# Fitting a minibinder to 7,8-dihydroneopterin aldolase

This site on 7,8-dihydroneopterin aldolase from Fulvivirga posed a problem of mixed chemistry. Aromatic rings, prolines and other nonpolar groups lay among asparagines, glutamates and exposed backbone. A binder had to cover the nonpolar surface while compensating polar groups for the water it displaced.

Target sequence: MGKITLEGLAFYSYHGYHAVERENGNHFELNITVDTDFSDAAENDDLAKTVDYEKLYAIAKTEMANTSKLLEHVVNNIGKRILKEEGVNEVEVSLSKFNPPINGECKRATVSMKFRH

Starting minibinder, 92 residues: MTKEQALEMLAAIAKFFARLDAALPALDLMTEEGQFLFFYFLQVLRSARDQADPSDPEVRVKLIAVLAAGERLLRRIRRAQRRQRREHRRRQ

Every structure and binding outcome here was computed, and none was measured. The binder faced the target mainly with its first two helices. Each mutant was made from the current lead, the best design up to that point, and compared with it. All mutations were in the binder.

## 1. Tyr40→Asn

Predicted affinity decreased sharply with Tyr40→Asn. On helix 2, the tyrosine had rested against target Val20, Glu21, Asn24 and Pro101 and hydrogen-bonded to the backbone of Gly25. The mutant could not be placed reliably on the target, perhaps because asparagine was too short and polar to replace the ring.

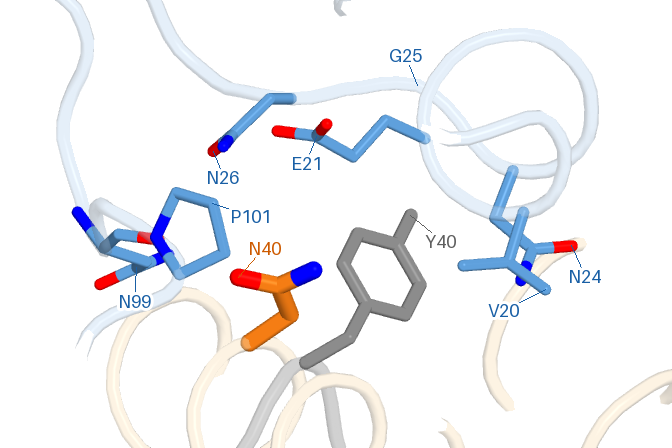
Tyr40→Asn near target Val20, Glu21, Asn24, Gly25 and Pro101, with the old side chain gray, the new one orange and the target's residues blue. Only one of the repeated predictions is pictured each time, with dashes for its possible hydrogen bonds; only those that persist from model to model count as bonds in the text.

## 2. Phe39→Tyr

Phe39→Tyr ranked about level with the starting design, which remained the current lead. Either ring at this helix 2 position lay against target Pro101, Ile102 and Asn103. The new hydroxyl hydrogen-bonded to Asn103, but such a bond may only repay the cost of giving up water.

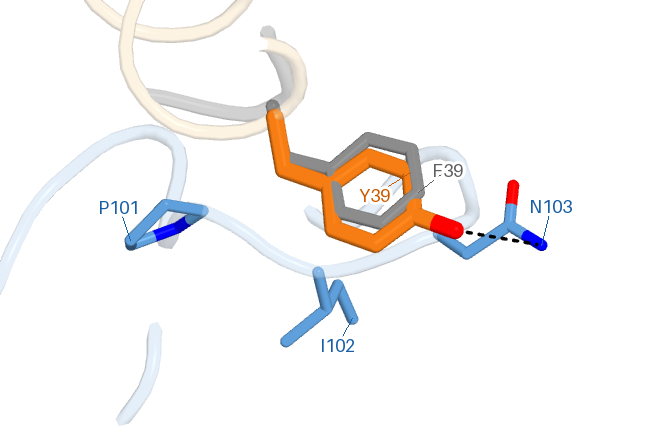
Phe39→Tyr beside target Pro101, Ile102 and Asn103.

## 3. Ser47→Asn

The Ser47→Asn mutant was predicted to bind far more tightly and became the current lead. Serine, on helix 2, had hydrogen-bonded to target Asn99. Asparagine kept that link while also touching target Phe98 and bonding to its backbone. The longer reach of the amide probably explained the gain, which came even though binder Tyr40 lost contact with target Pro101.

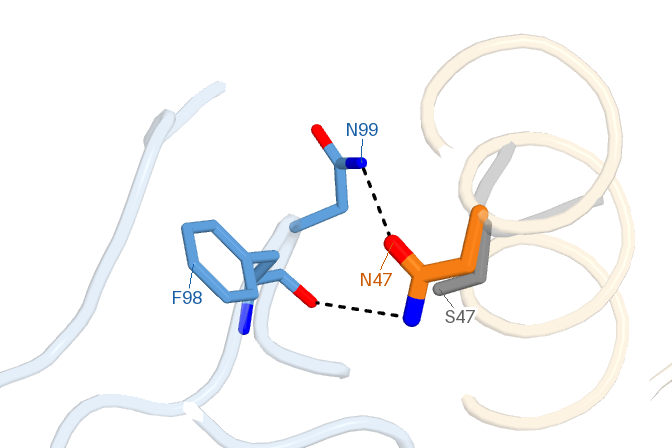
Ser47→Asn with target Phe98 and Asn99.

## 4. Gln51→His

Gln51→His increased predicted affinity and joined Asn47 in the current lead. This helix 2 glutamine had touched and hydrogen-bonded to target His27. Histidine gave up the bond but lay against both His27 and Phe98, suggesting that a ring suited these aromatic neighbours. On helix 1, binder Glu8 gained contact with target Tyr12 and a hydrogen bond to Tyr14, while binder Phe16 reached target Val20.

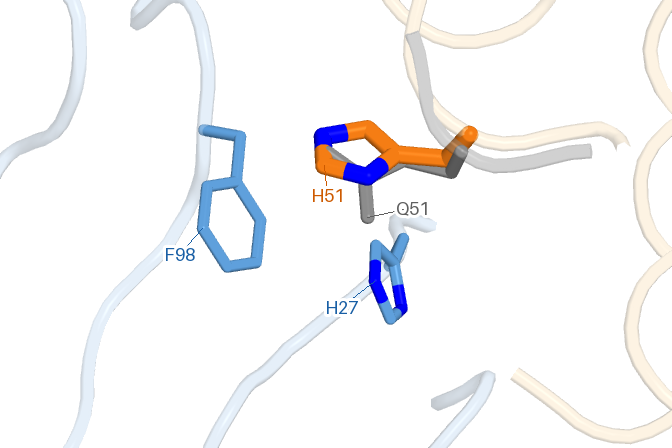
Gln51→His next to target His27 and Phe98.

## 5. Tyr40→Phe + Gln43→Tyr

Tyr40→Phe + Gln43→Tyr ranked far lower and was dropped. No dependable model of the complex emerged. Position 40 lost the hydroxyl suited to bonding with target Gly25, while position 43, a helical turn away, exchanged an amide bonded to target Asn26 and the Phe98 backbone for a bulky ring. Either change could have been responsible.

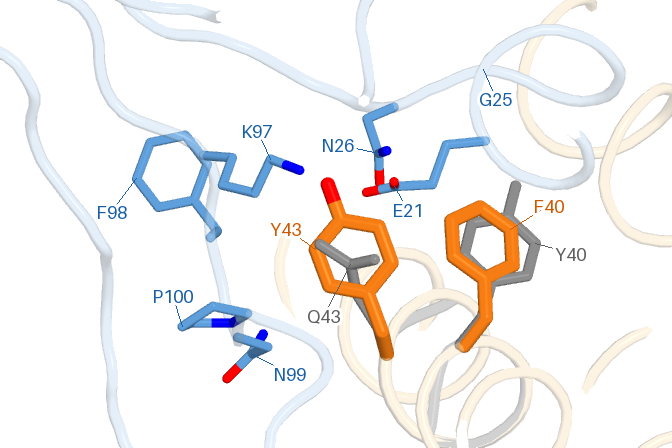
Tyr40→Phe + Gln43→Tyr laid onto the earlier design's pose, near target Glu21, Gly25, Asn26, Phe98 and Asn99.

## 6. Gln35→Lys

Predicted affinity was essentially unchanged by Gln35→Lys, which was not kept. Neither side chain at this helix 2 position made lasting contact with the target, so the added charge presumably had little to act on.

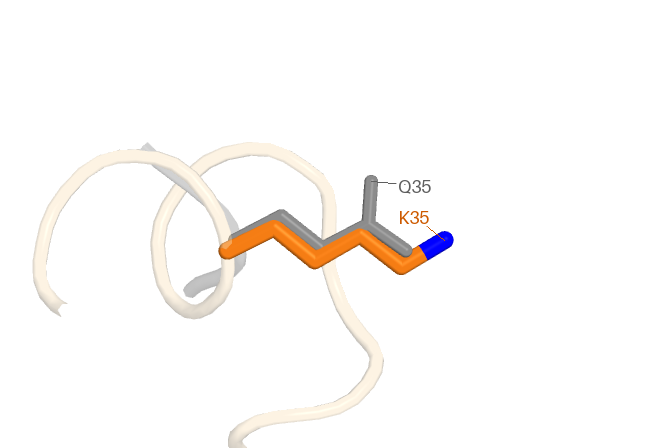
Gln35→Lys, with no target residue near enough to be drawn.

## 7. Leu37→Ile

Leu37→Ile made little difference to the ranking, and the current lead stood. Leucine had touched target Val20 from helix 2, whereas its isomer, branched nearer the backbone, had no consistent partner. That contact therefore seemed dispensable.

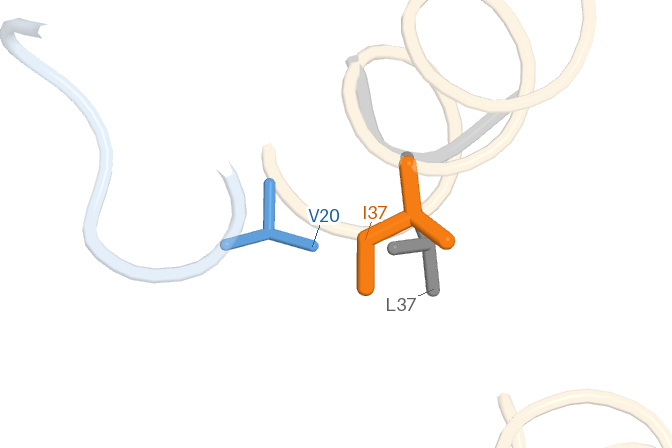
Leu37→Ile beside target Val20.

## 8. Phe36→Arg

With Phe36→Arg, the binder was predicted to bind far more weakly. The phenyl ring on helix 2 had spanned target His18, Val20, Glu21 and Pro101, but arginine retained only His18. A flexible, charged chain apparently covered this patch poorly, and a new contact between binder Gln43 and target Pro100 did not compensate.

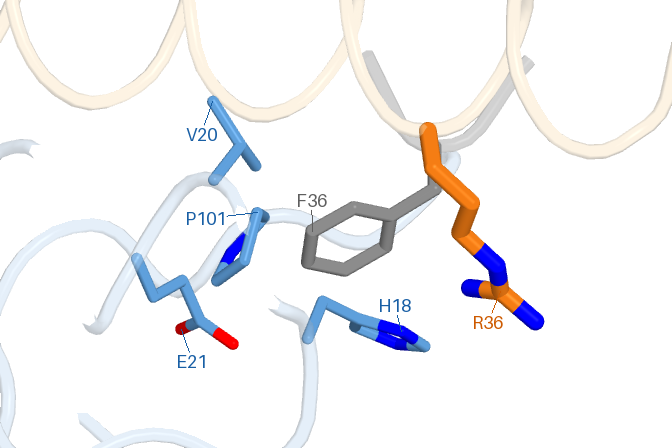
Phe36→Arg among target His18, Val20, Glu21 and Pro101.

## 9. Phe36→Thr

Phe36→Thr decreased predicted affinity, so phenylalanine stayed. Threonine also reached only target His18, and binder Asn47 stopped packing against target Phe98. Since a small neutral residue and a long charged one gave up the same contacts at position 36, the broad nonpolar ring was probably what mattered.

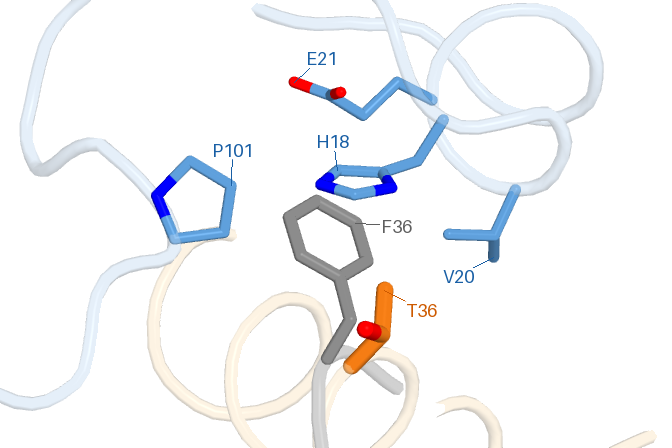
Phe36→Thr among target His18, Val20, Glu21 and Pro101.

## 10. Gln43→Ile

The Gln43→Ile mutant ranked far below the current lead. Isoleucine still touched target Asn99 and Pro101 but could not reproduce glutamine's hydrogen bonds to Asn26 and the Phe98 backbone, possibly leaving polar groups covered without partners. Helix 1 was affected too, as binder Glu8 lost target Tyr12 and Tyr14, and binder Phe16 lost target Val20.

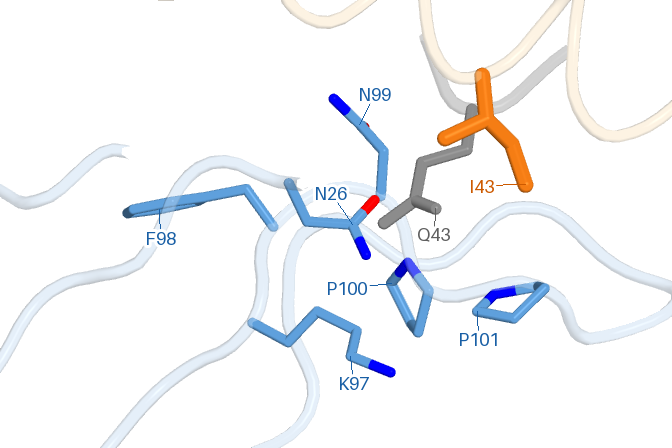
Gln43→Ile facing target Asn26 and the stretch from Lys97 to Pro101.

## 11. Gln43→Ser + His51→Tyr

Predicted affinity increased with Gln43→Ser + His51→Tyr, and both mutations entered the current lead. Serine replaced glutamine's hydrogen bonds with a bond to the backbone of target Asn99 and still touched Pro101. Tyrosine, like histidine, lay against target His27 and Phe98.

Along helix 2, binder Tyr40, Arg46 and Asn47 gained packing with target Pro101, Glu105 and Asn99, respectively. A smaller polar residue may have let the helix settle, or a larger ring may have fitted better. Neither mutation was tried alone, so the credit could not be divided.

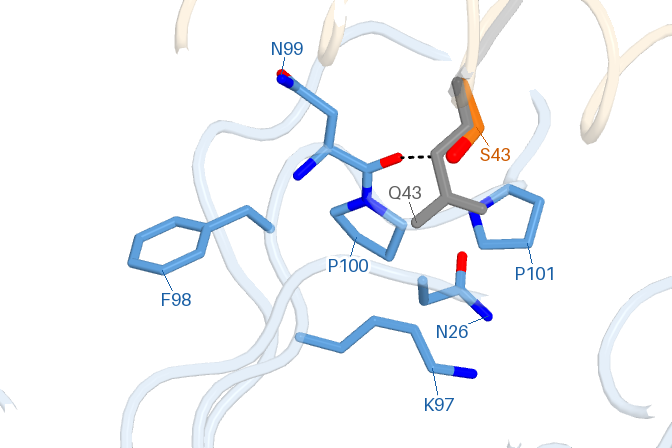
Gln43→Ser facing target Asn26 and the stretch from Lys97 to Pro101.

## 12. Ser43→Phe

Ser43→Phe caused a large decrease in predicted affinity and was discarded. The mutant had no trustworthy bound pose. Phenylalanine removed the hydroxyl that had bonded to the backbone of target Asn99, and its nonpolar bulk probably fitted poorly beside that loop.

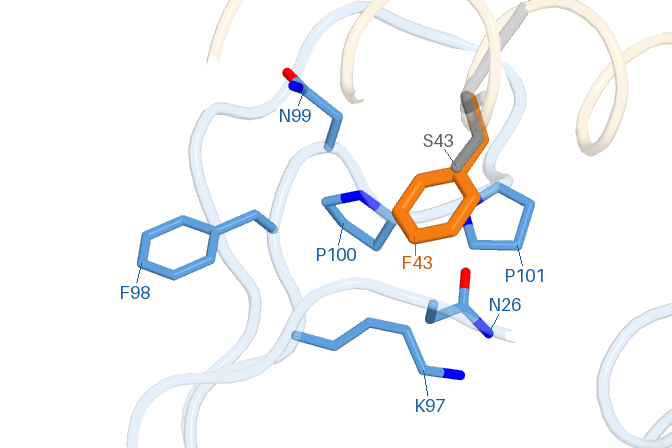
Ser43→Phe laid onto the earlier design's pose, near target Asn26, Phe98, Asn99 and Pro101.

## 13. Tyr40→Lys + Asp50→Ala

The pair Tyr40→Lys + Asp50→Ala was predicted to bind much more weakly. Lysine preserved most of tyrosine's contacts, including the bond to target Gly25, but lost Asn24. Farther along helix 2, alanine gave up aspartate's hydrogen bond to target Asn99.

Contacts also shifted elsewhere: binder Met9 and Asn47 gained some, while binder Met1, Gln5 and Glu8 lost others. The two mutations' effects could not be separated, and neither was kept.

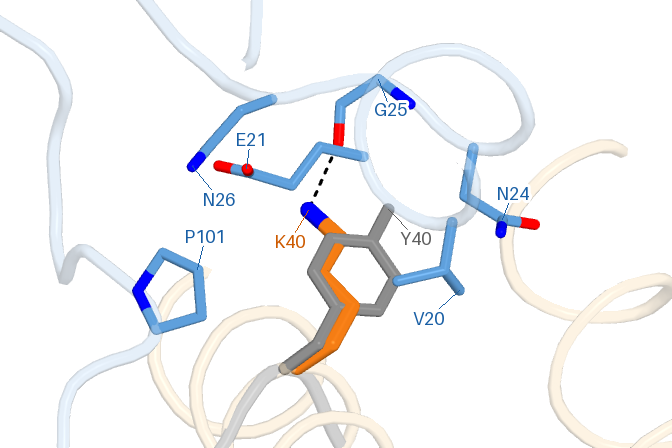
Tyr40→Lys with target Val20, Glu21, Asn24, Gly25 and Pro101.

## 14. Phe39→Tyr

Tried on the newer lead, Phe39→Tyr again ranked about the same and was set aside. The ring still covered target Pro101, Ile102 and Asn103, this time without a hydrogen bond. In both backgrounds the hydroxyl appeared to add little.

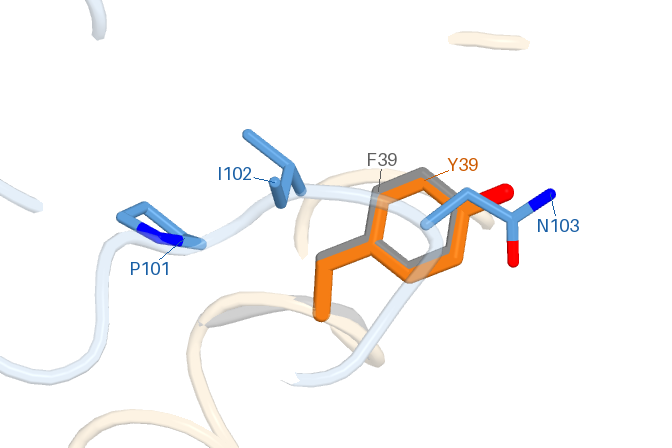
Phe39→Tyr alongside target Pro101, Ile102 and Asn103.

## 15. Gln5→Ile

Predicted affinity held steady with Gln5→Ile, leaving the current lead in place. On helix 1, glutamine's hydrogen bond to the backbone of target Ala10 gave way to packing against Ala10 and Phe11, while binder Arg46 lost contact with target Glu105. The gains and losses may have roughly cancelled.

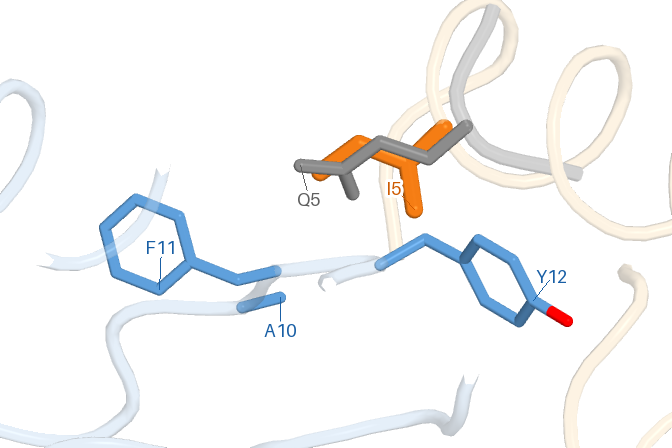
Gln5→Ile beside target Ala10, Phe11 and Tyr12.

## 16. Phe16→His + Tyr40→Arg

Phe16→His + Tyr40→Arg ranked much lower and was not carried forward. Histidine hydrogen-bonded to target Asn24, and arginine to Asn24, Asn26 and the Gly25 backbone. However, both positions lost target Val20, as did binder Leu37. Binder Ala12 also switched from target Tyr12 to Asn24, and binder Arg46 lost target Glu105. The added hydrogen bonds apparently could not make up for lost nonpolar packing, though neither mutation could be blamed alone.

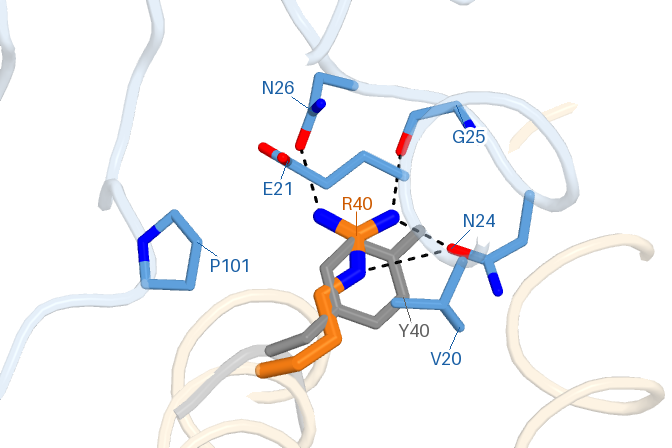
Tyr40→Arg with target Val20, Glu21, Asn24, Gly25, Asn26 and Pro101.

## 17. Phe16→Ser

Weaker binding was predicted for Phe16→Ser, so the current lead kept its ring. From helix 1, phenylalanine had touched target Val20 and Asn24, whereas serine reached only Asn24. With no other contact changes, reduced cover of the nonpolar valine was the likeliest cause.

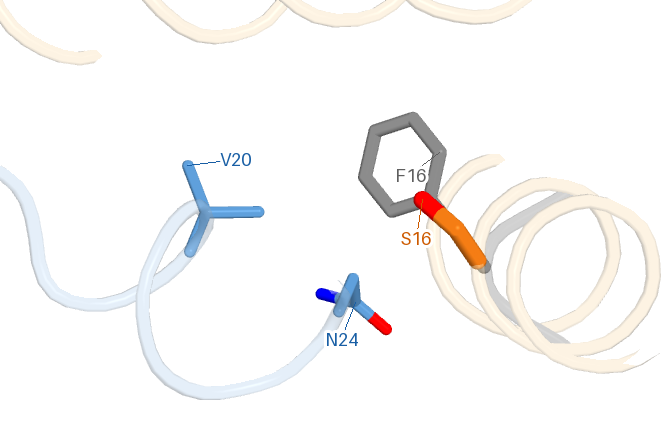
Phe16→Ser near target Val20 and Asn24.

## 18. Gln5→Val

Gln5→Val ranked roughly even with the current lead and was not adopted. Valine only grazed target Ala10, Phe11 and Tyr12, without glutamine's backbone bond, and binder Glu8 lost its hydrogen bond to target Tyr14. Neither bond seemed essential.

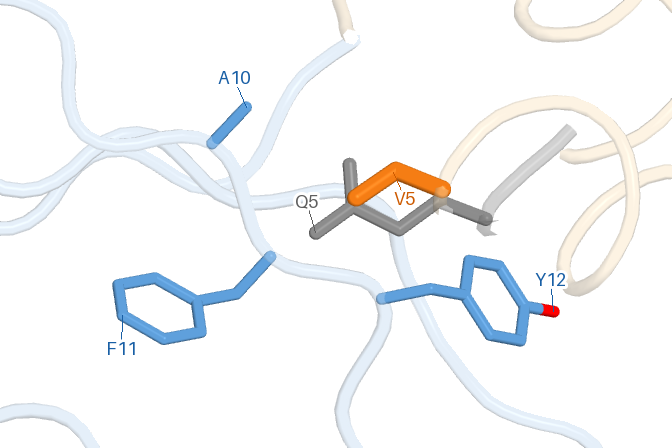
Gln5→Val beside target Ala10, Phe11 and Tyr12.

## 19. Glu8→Ile + Ser43→Phe

Predicted affinity decreased steeply with Glu8→Ile + Ser43→Phe, and the pair was rejected. Isoleucine still touched target Tyr12 but could not bond to Tyr14. Phenylalanine lay against target Asn99, Pro100 and Pro101 without serine's backbone bond.

The binder appeared to shift: among other changes, its Met9 and Ala12 left target Tyr12, and its Arg19 formed a salt bridge with target Glu23. Ser43→Phe had ranked far lower by itself and could have accounted for the result, leaving the effect of Glu8→Ile unknown.

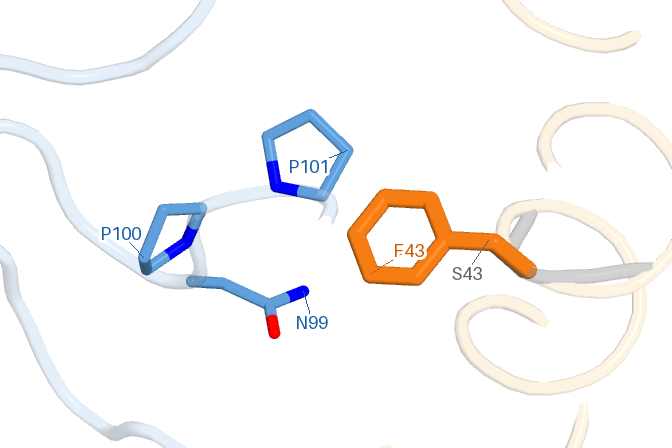
Ser43→Phe near target Asn99, Pro100 and Pro101, with the old binder laid onto the new pose.

## The final design and what this target favored

The best design overall was mutant 11, which differed from the start by Gln43→Ser + Ser47→Asn + Gln51→Tyr. It ranked far higher than the starting design, and its interface was predicted with confidence.

Final sequence: MTKEQALEMLAAIAKFFARLDAALPALDLMTEEGQFLFFYFLSVLRNARDYADPSDPEVRVKLIAVLAAGERLLRRIRRAQRRQRREHRRRQ

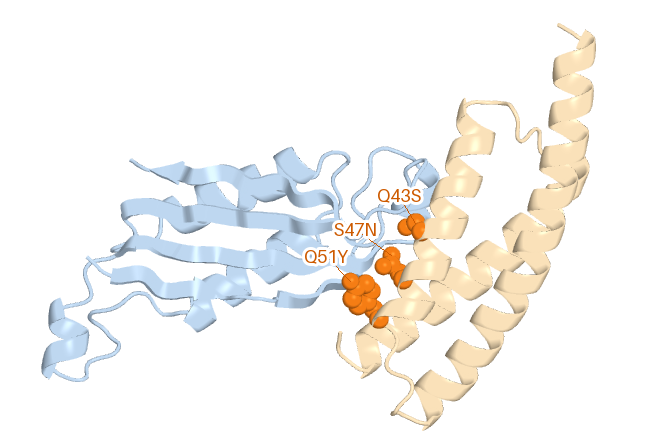
The whole final complex, with the target pale blue, the binder pale orange and the side chains that differ from the start as orange spheres.

The predictions favored an interface carried mainly by helix 2, with aromatic cover around target Val20 and Pro101. Binder Phe36 and Tyr40 supplied that cover, supported by Phe16 from helix 1. Every mutant that replaced one of these rings ranked lower, so small polar or charged residues looked best avoided there. A ring was also favored at binder position 51, against target His27 and Phe98.

Beside target Phe98 and Asn99, the predictions favored polar side chains able to bond to the backbone. That meant asparagine at binder position 47, and glutamine or serine at 43, with serine tested only alongside Tyr51. Every mutant with isoleucine or an aromatic ring at 43 ranked far lower.

Binder positions 5, 35, 37 and 39 tolerated the substitutions tried, without clear benefit. Extra hydrogen bonds did not reliably increase predicted affinity: the favored designs bonded to the target's backbone at Phe98 and Asn99 while keeping the neighbouring nonpolar surface covered.